Client: What is the target, and where does the binder sit on it?

Consultant: It is a bacterial YkgJ family cysteine cluster protein. The site combines a glycine-rich loop with neighbouring helices that present both hydrophobic and charged side chains. All structures and changes in binding here are computed, not measured.

Client: The target sequence is: MPSDHTQPEEIFECKQCGDCCRGYGGTFVTPEDIAAISAYVHTDPKEFVEKWCAFSGSRPVLAQKADGYCVFWDRVCTIHPVKPRMCRAWPYIESVMIDPGNWEIMSSMCPGIKTGVGPETIRACVRRHLADLPPAGSRHLEQPVSEGRSTNDRHL

The starting design, a 64-residue minibinder, is: QPIQRVRVRVGGREVEVEIPLTEEQRREIERLSRNGVVSLREALKHLGSAQRFPLFQILYEELQ

Predicted complex (target, then binder):
Amino acid sequence: MPSDHTQPEEIFECKQCGDCCRGYGGTFVTPEDIAAISAYVHTDPKEFVEKWCAFSGSRPVLAQKADGYCVFWDRVCTIHPVKPRMCRAWPYIESVMIDPGNWEIMSSMCPGIKTGVGPETIRACVRRHLADLPPAGSRHLEQPVSEGRSTNDRHL
Amino acid sequence: QPIQRVRVRVGGREVEVEIPLTEEQRREIERLSRNGVVSLREALKHLGSAQRFPLFQILYEELQ
Repeated sequence: MPSDHTQPEEIFECKQCGDCCRGYGGTFVTPEDIAAISAYVHTDPKEFVEKWCAFSGSRPVLAQKADGYCVFWDRVCTIHPVKPRMCRAWPYIESVMIDPGNWEIMSSMCPGIKTGVGPETIRACVRRHLADLPPAGSRHLEQPVSEGRSTNDRHL
Repeated sequence: QPIQRVRVRVGGREVEVEIPLTEEQRREIERLSRNGVVSLREALKHLGSAQRFPLFQILYEELQ
């Protein structure tokens, strides 16, 4: 392969279009996310969870407004510098490494995704980005013994 | 929009997901399915931005 020094930020930049800030299910937050975001908005972490989070099963998510948007979306993401790990992972997701064609499809829905990038560059960027993300570390994300093991979620 | 259960192929695995779909979207997913399973590529392509967040949440789970 030619030199592959391409960095993840060269193939993606969040344009704060808001599309990922709205929708069914909410945005998962890790304990590290709760600590960072609560500090950023000057709120005690326990009060932060009580005021600004909801729960998807046992997992905390950022609360959503009546219109379906994340409570921190107001024309821009008001916590963008400390956005949750889930938001920092987009669009560098493992499904893109499995099939880099997904990158191009996602670009039709996300204005921050650069098109025309070669598949090996995409894979390398996703790999680099995932290596730099703190581990999710959540045992409850994978722990329930369910038949639908991969999502373990909607038992019904 | 009613929440529908959709089986999606992600790599070599099948994942069942709950997605709010219009009746038109539900029929399109059924049309594109093989043995009751739609590929991730087809799901992304045909569900549009309105369904991106549920798909993103599912794909995020796969990173764990």

True or false: Ile3Met together with Pro54Ile weakens this binder.

Consultant: True, it is predicted to become weaker. Ile3, on the binder's first strand, rests against target Tyr24, which Pro54 in the third helix only grazes. The mutant has no reliable pose, so neither substitution can be singled out.

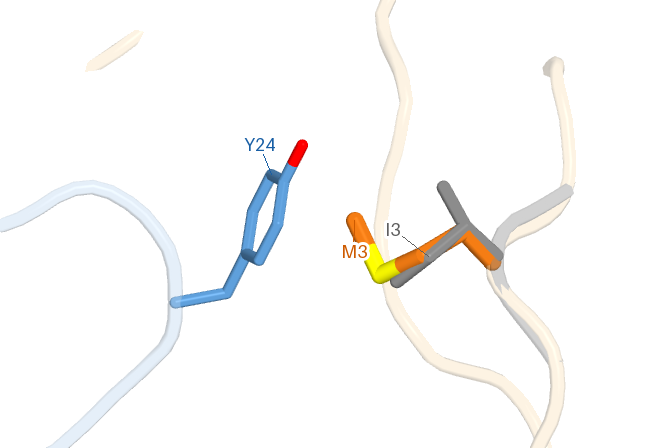
Ile3Met near target Tyr24, overlaid on the earlier pose, with the old side chain gray, the new one orange and target residues blue. Only one of the repeated predictions is pictured each time, with dashes for its possible hydrogen bonds; the text counts only contacts that most of the models share.

Client: Is Phe56Tyr likely to hurt the interaction?

Consultant: Yes, the prediction is that it does. Phe56, in the third helix, lies against target Met86, Trp90 and Ile93. A hydroxyl may be unwelcome on that hydrophobic patch, but the mutant's placement is too uncertain to tell.

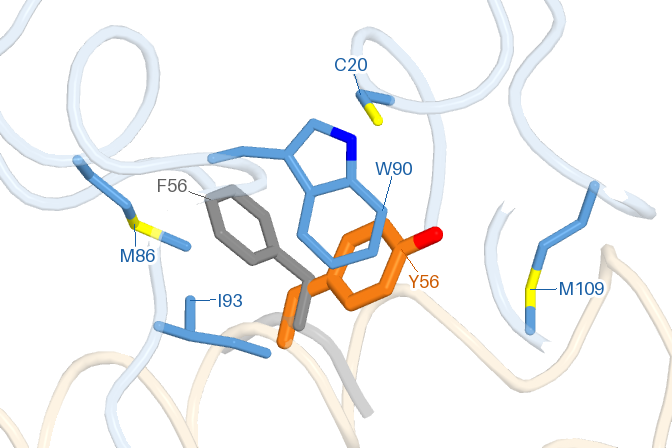
Phe56Tyr with target Met86, Trp90 and Ile93.

Client: Rank Gln57Arg against the running best: which binds more strongly?

Consultant: The mutant is predicted to, and it becomes the running best. Gln57, in the third helix, hydrogen-bonds to the backbone of target Gly25 and Gly26 and packs against Phe28 and Met86. Arginine keeps all that and adds a hydrogen bond to target Ser56, so its longer reach probably helps. Binder Phe56 also picks up target Ala89.

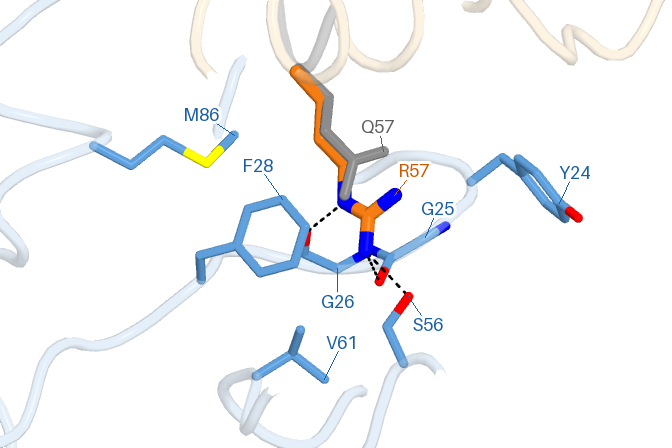
Gln57Arg with target Gly25, Gly26, Phe28, Ser56 and Met86.

Client: True or false: with Arg57 in place, Phe56Tyr weakens binding.

Consultant: True, computed binding falls. Tyrosine hydrogen-bonds to the backbone of target Met86 and Trp90 but loses Ala89, and the salt bridge from binder Arg13 to target Glu94 disappears. The new bonds may not repay the cost of burying a hydroxyl.

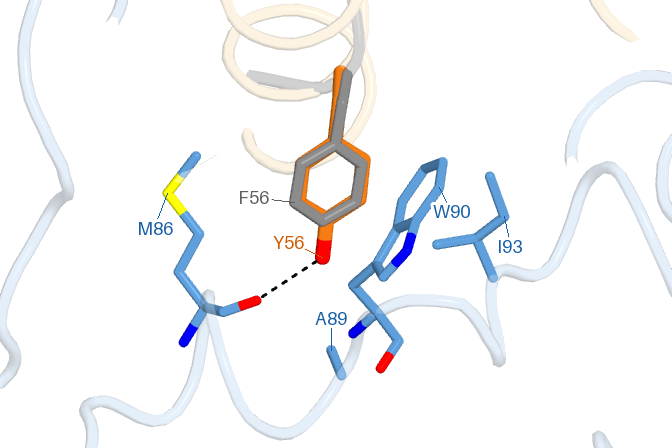
Phe56Tyr with target Met86, Ala89, Trp90 and Ile93.

Client: Would Phe56Val with Glu61Arg harm the interaction?

Consultant: Yes, a large loss is predicted. No dependable pose emerges. Valine would fill less of the hydrophobic patch, and arginine would replace Glu61's salt bridge to target Arg59 with like charges. Either could be responsible.

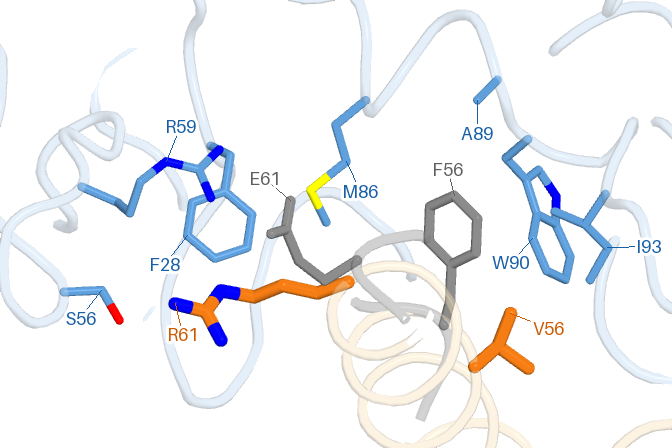
Phe56Val and Glu61Arg overlaid on the earlier pose, with target Phe28, Arg59, Met86 and Trp90.

Client: Which binds more strongly, Tyr60Arg or the running best?

Consultant: The running best, as modelled. Tyr60, late in the third helix, packs against target Phe28, Met86 and Ala89 and hydrogen-bonds to Arg85. Arginine retains only Met86, and the binder shifts, pulling its Ile3 and Pro20 off target Tyr24. A positive charge probably fits poorly beside target Arg85.

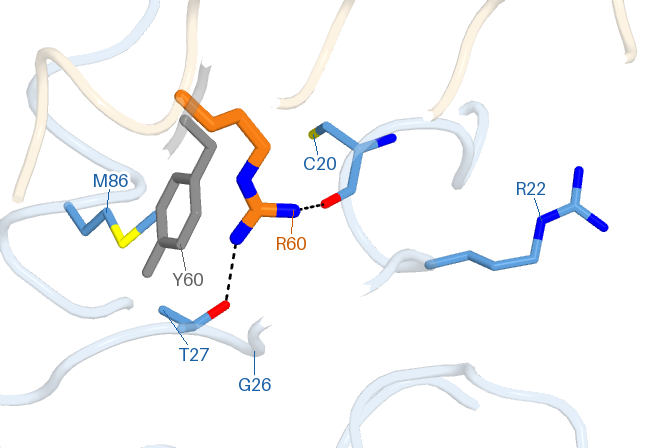
Tyr60Arg with the old binder overlaid on the new pose, near target Gly26, Thr27 and Met86.

Client: True or false: Ile19Met makes a weaker binder.

Consultant: False, it is predicted to be much stronger, and it becomes the running best. Neither side chain at this second-strand position makes lasting contact with the target, and binder Leu44 even loses target Met109. The contacts don't explain the gain; an effect on the binder's own fold is one possibility.

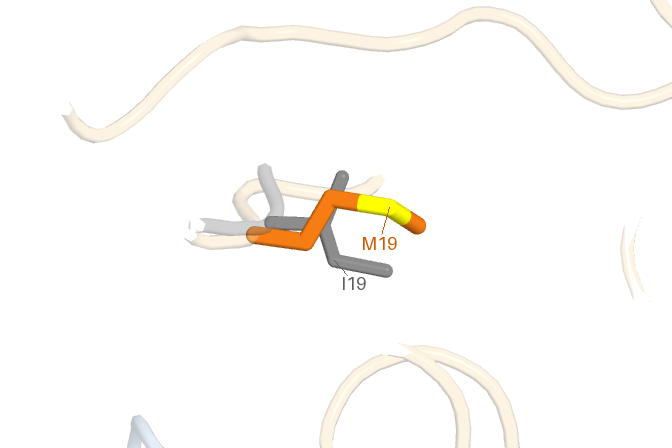
Ile19Met, with no target residue near enough to draw.

Client: Is Leu40Val likely to hurt?

Consultant: No, predicted binding stays about the same, so Leu40 remains. In the second helix, it only brushes target Ser95 and Asn102. Valine settles against Ser95, and binder Leu63 meets target Leu130, apparently to little effect.

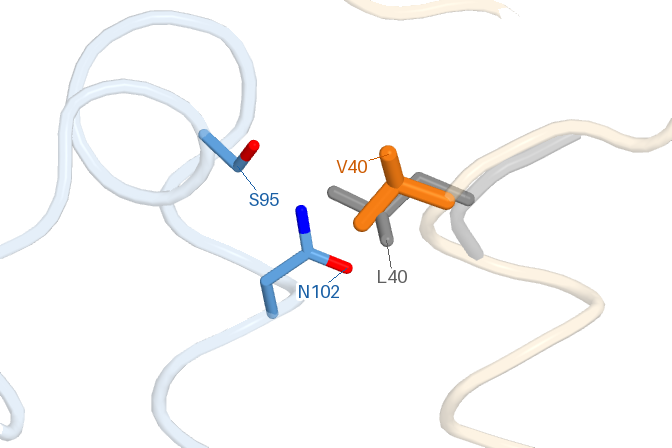
Leu40Val with target Ser95 and Asn102.

Client: How does Arg57His rank against the running best?

Consultant: The running best is far stronger in the prediction. Histidine still touches target Phe28 and Met86 but loses the hydrogen bonds to Gly25, Gly26 and Ser56, probably because it is too short and rigid. Binder Ser49 also loses its hydrogen bond to target Asp19.

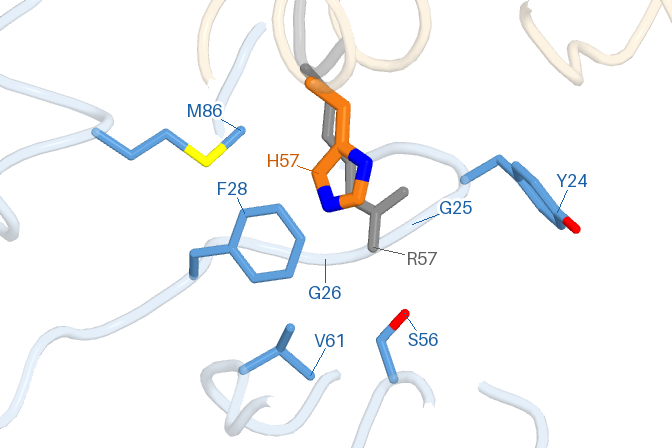
Arg57His with target Gly25, Gly26, Phe28, Ser56 and Met86.

Client: True or false: Arg41Met with Phe56Tyr weakens binding.

Consultant: True, and the computed drop is large. Arg41, in the second helix, forms a salt bridge with target Asp99 and leans on Ile105; methionine gives these up for Asn102 and Met106. Tyr56 keeps target Trp90 but trades Met86 and Ile93 for Cys20. Phe56Tyr is unfavorable alone in earlier backgrounds, so the salt bridge's worth remains unclear.

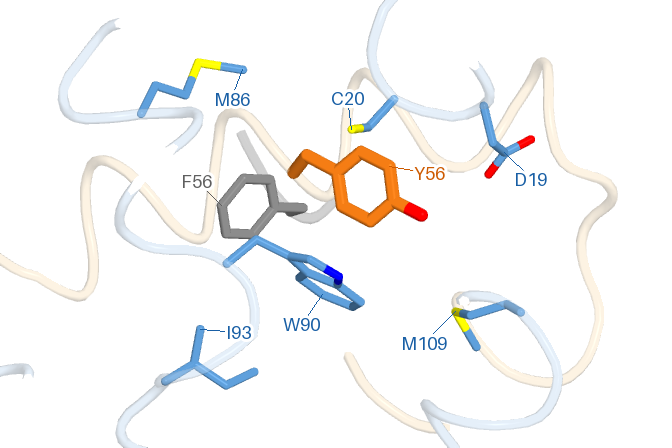
Phe56Tyr with target Cys20, Met86, Trp90 and Ile93.

Client: Would Ala43Val damage the interaction?

Consultant: Yes, severely, according to the prediction. Neither residue at this second-helix position has a stable target contact. Binder Ser49 loses its hydrogen bond to target Asp19, while Phe53 gains target Thr27. Branched valine may disturb the helix or its packing, but the contacts alone don't account for the loss.

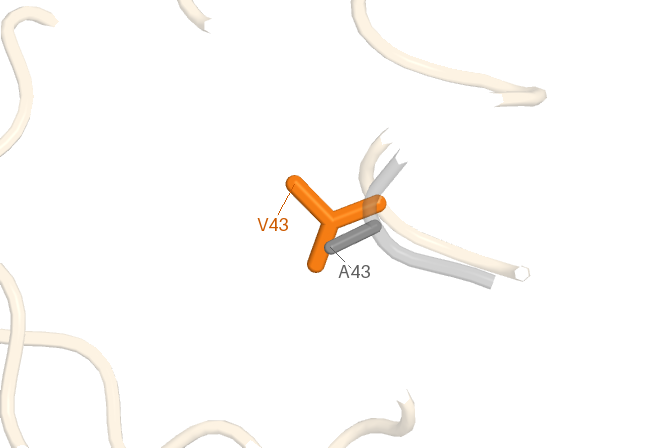
Ala43Val, with no target residue within drawing range.

Client: Now that Met19 is present, how does Tyr60Arg rank?

Consultant: The running best is predicted to bind far more strongly. The binder adopts a different pose, with Arg60 against target Cys20 and Trp90, away from the tyrosine's site around Phe28 and Arg85. This suggests that the tyrosine helps fix the binder's orientation.

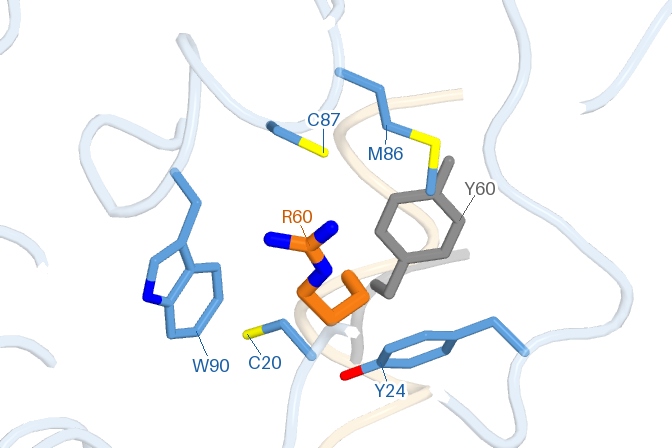
Tyr60Arg with the old binder overlaid on the new pose, near target Cys20 and Trp90.

Client: True or false: Tyr60His gives a weaker binder.

Consultant: True, modelled binding weakens. Histidine keeps the hydrogen bond to target Arg85 and touches Met86 and Ala89, but no longer packs against Phe28 or Arg85. The hydrogen bond seems insufficient without the larger ring.

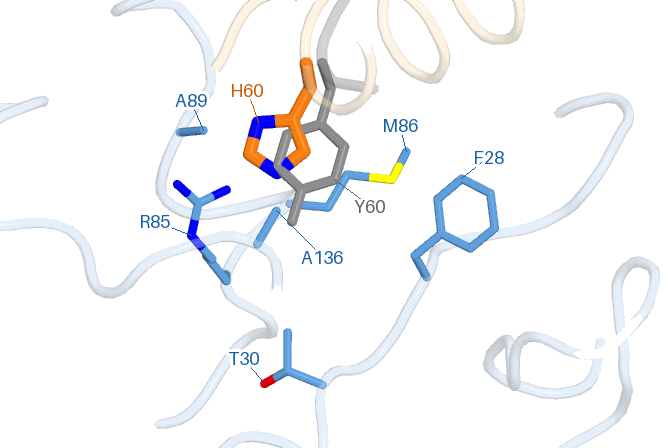
Tyr60His with target Phe28, Arg85, Met86 and Ala89.

Client: Is Arg52Met likely to hurt the interaction?

Consultant: No, the predicted interaction hardly changes, and the running best stands. In that design Arg52, in the third helix, merely packs against target Met109. Methionine does so too and adds Trp90, so the charge looks dispensable.

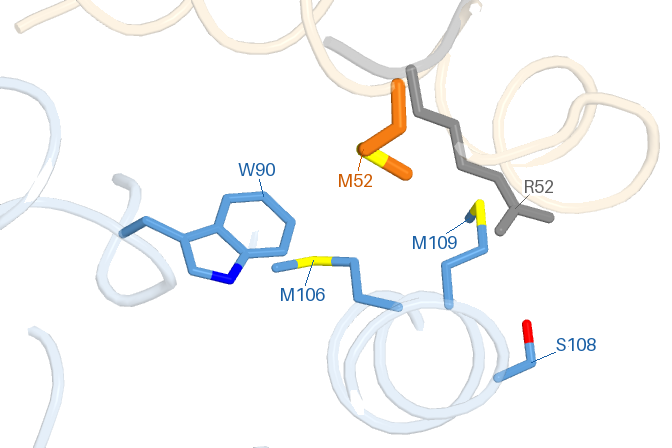
Arg52Met with target Trp90 and Met109.

Client: Rank Arg52Lys with Arg57Ala against the running best.

Consultant: The running best is expected to bind much more strongly. Lys52 reaches target Cys20 and Trp90 and hydrogen-bonds to the Met109 backbone. Ala57, however, loses the arginine's hydrogen bonds and scarcely reaches target Met86, and the pose shifts. Given Arg57His, position 57 is the likelier cause, though this pair doesn't isolate it.

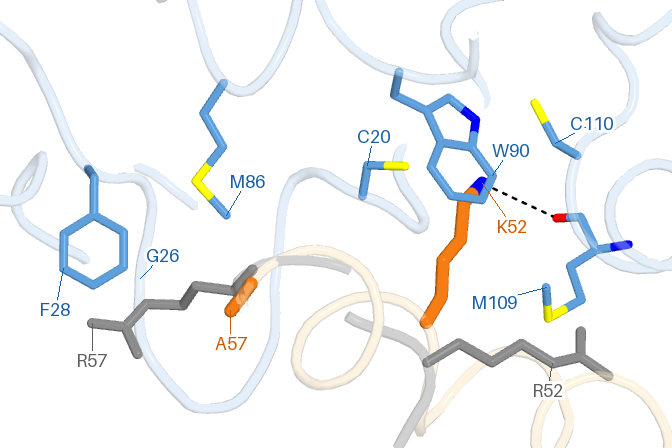
Arg52Lys and Arg57Ala with target Cys20, Gly26, Met86, Trp90 and Met109.

Client: True or false: Tyr60Phe with Glu61Tyr weakens the binder.

Consultant: True, it is predicted to be far weaker. Phe60 keeps target Met86 and Ala89 but loses Phe28 and, lacking a hydroxyl, the hydrogen bond to Arg85. Tyr61 replaces the salt bridge to target Arg59 with packing against Arg59 and Phe28. The neighbouring rings may compete for Phe28, but their effects can't be separated.

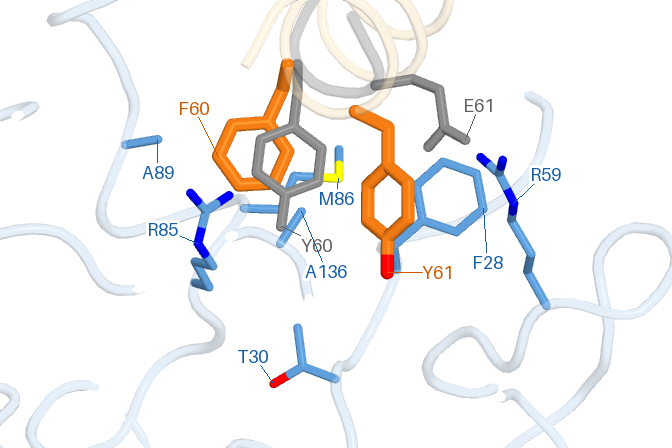
Tyr60Phe and Glu61Tyr with target Phe28, Arg59, Arg85, Met86 and Ala89.

Client: Would Arg52Met with Glu61Met hurt the interaction?

Consultant: No, it is predicted to help, and both substitutions enter the running best. Met52 again lies against target Trp90 and Met109. Met61 gives up the salt bridge and packs against target Phe28, Arg59 and His140. Since Arg52Met alone is about neutral, the gain probably comes from Met61, alone or in combination. Flexible nonpolar packing may be worth more here than a charge pair.

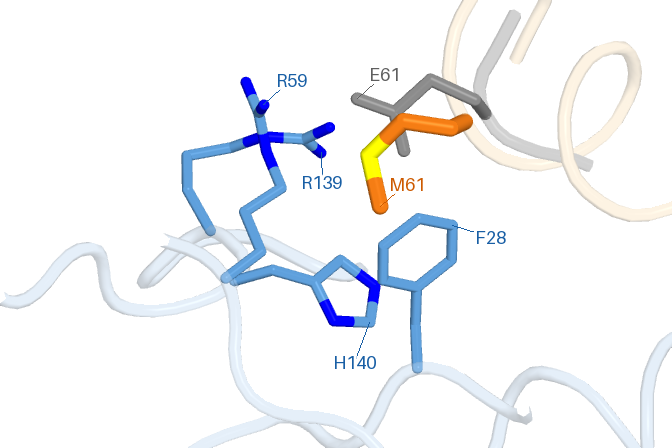
Glu61Met with target Phe28, Arg59, Arg139 and His140.

Client: Which design is best overall?

Consultant: The one carrying Ile19Met, Arg52Met, Gln57Arg and Glu61Met. It is predicted to bind far better than the starting design, with a confidently modelled interface.

Its sequence is: QPIQRVRVRVGGREVEVEMPLTEEQRREIERLSRNGVVSLREALKHLGSAQMFPLFRILYMELQ

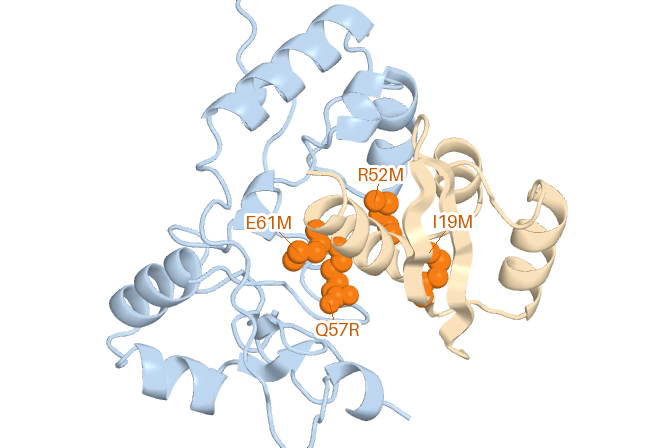
The final complex, with the target pale blue, the binder pale orange and side chains that differ from the start as orange spheres.

Client: What does this target want from a binder?

Consultant: The predictions favor an interface carried by the binder's third helix. Position 56 suits phenylalanine, against target Met86, Ala89, Trp90 and Ile93. Position 57 suits a long hydrogen-bond donor, with arginine reaching the target's glycine loop and Ser56. Position 60 suits tyrosine, which both packs against target Phe28 and bonds to Arg85. Methionine is favored at 61, alongside Met52, and at 19 for reasons the contacts don't reveal. Binder Phe53 on the glycine loop and Arg41 paired with target Asp99 persist, though neither is tested alone.

The predictions argue against a hydroxyl at 56, short side chains at 57, arginine or histidine at 60, and valine at 43, even though that position has no steady contact with the target.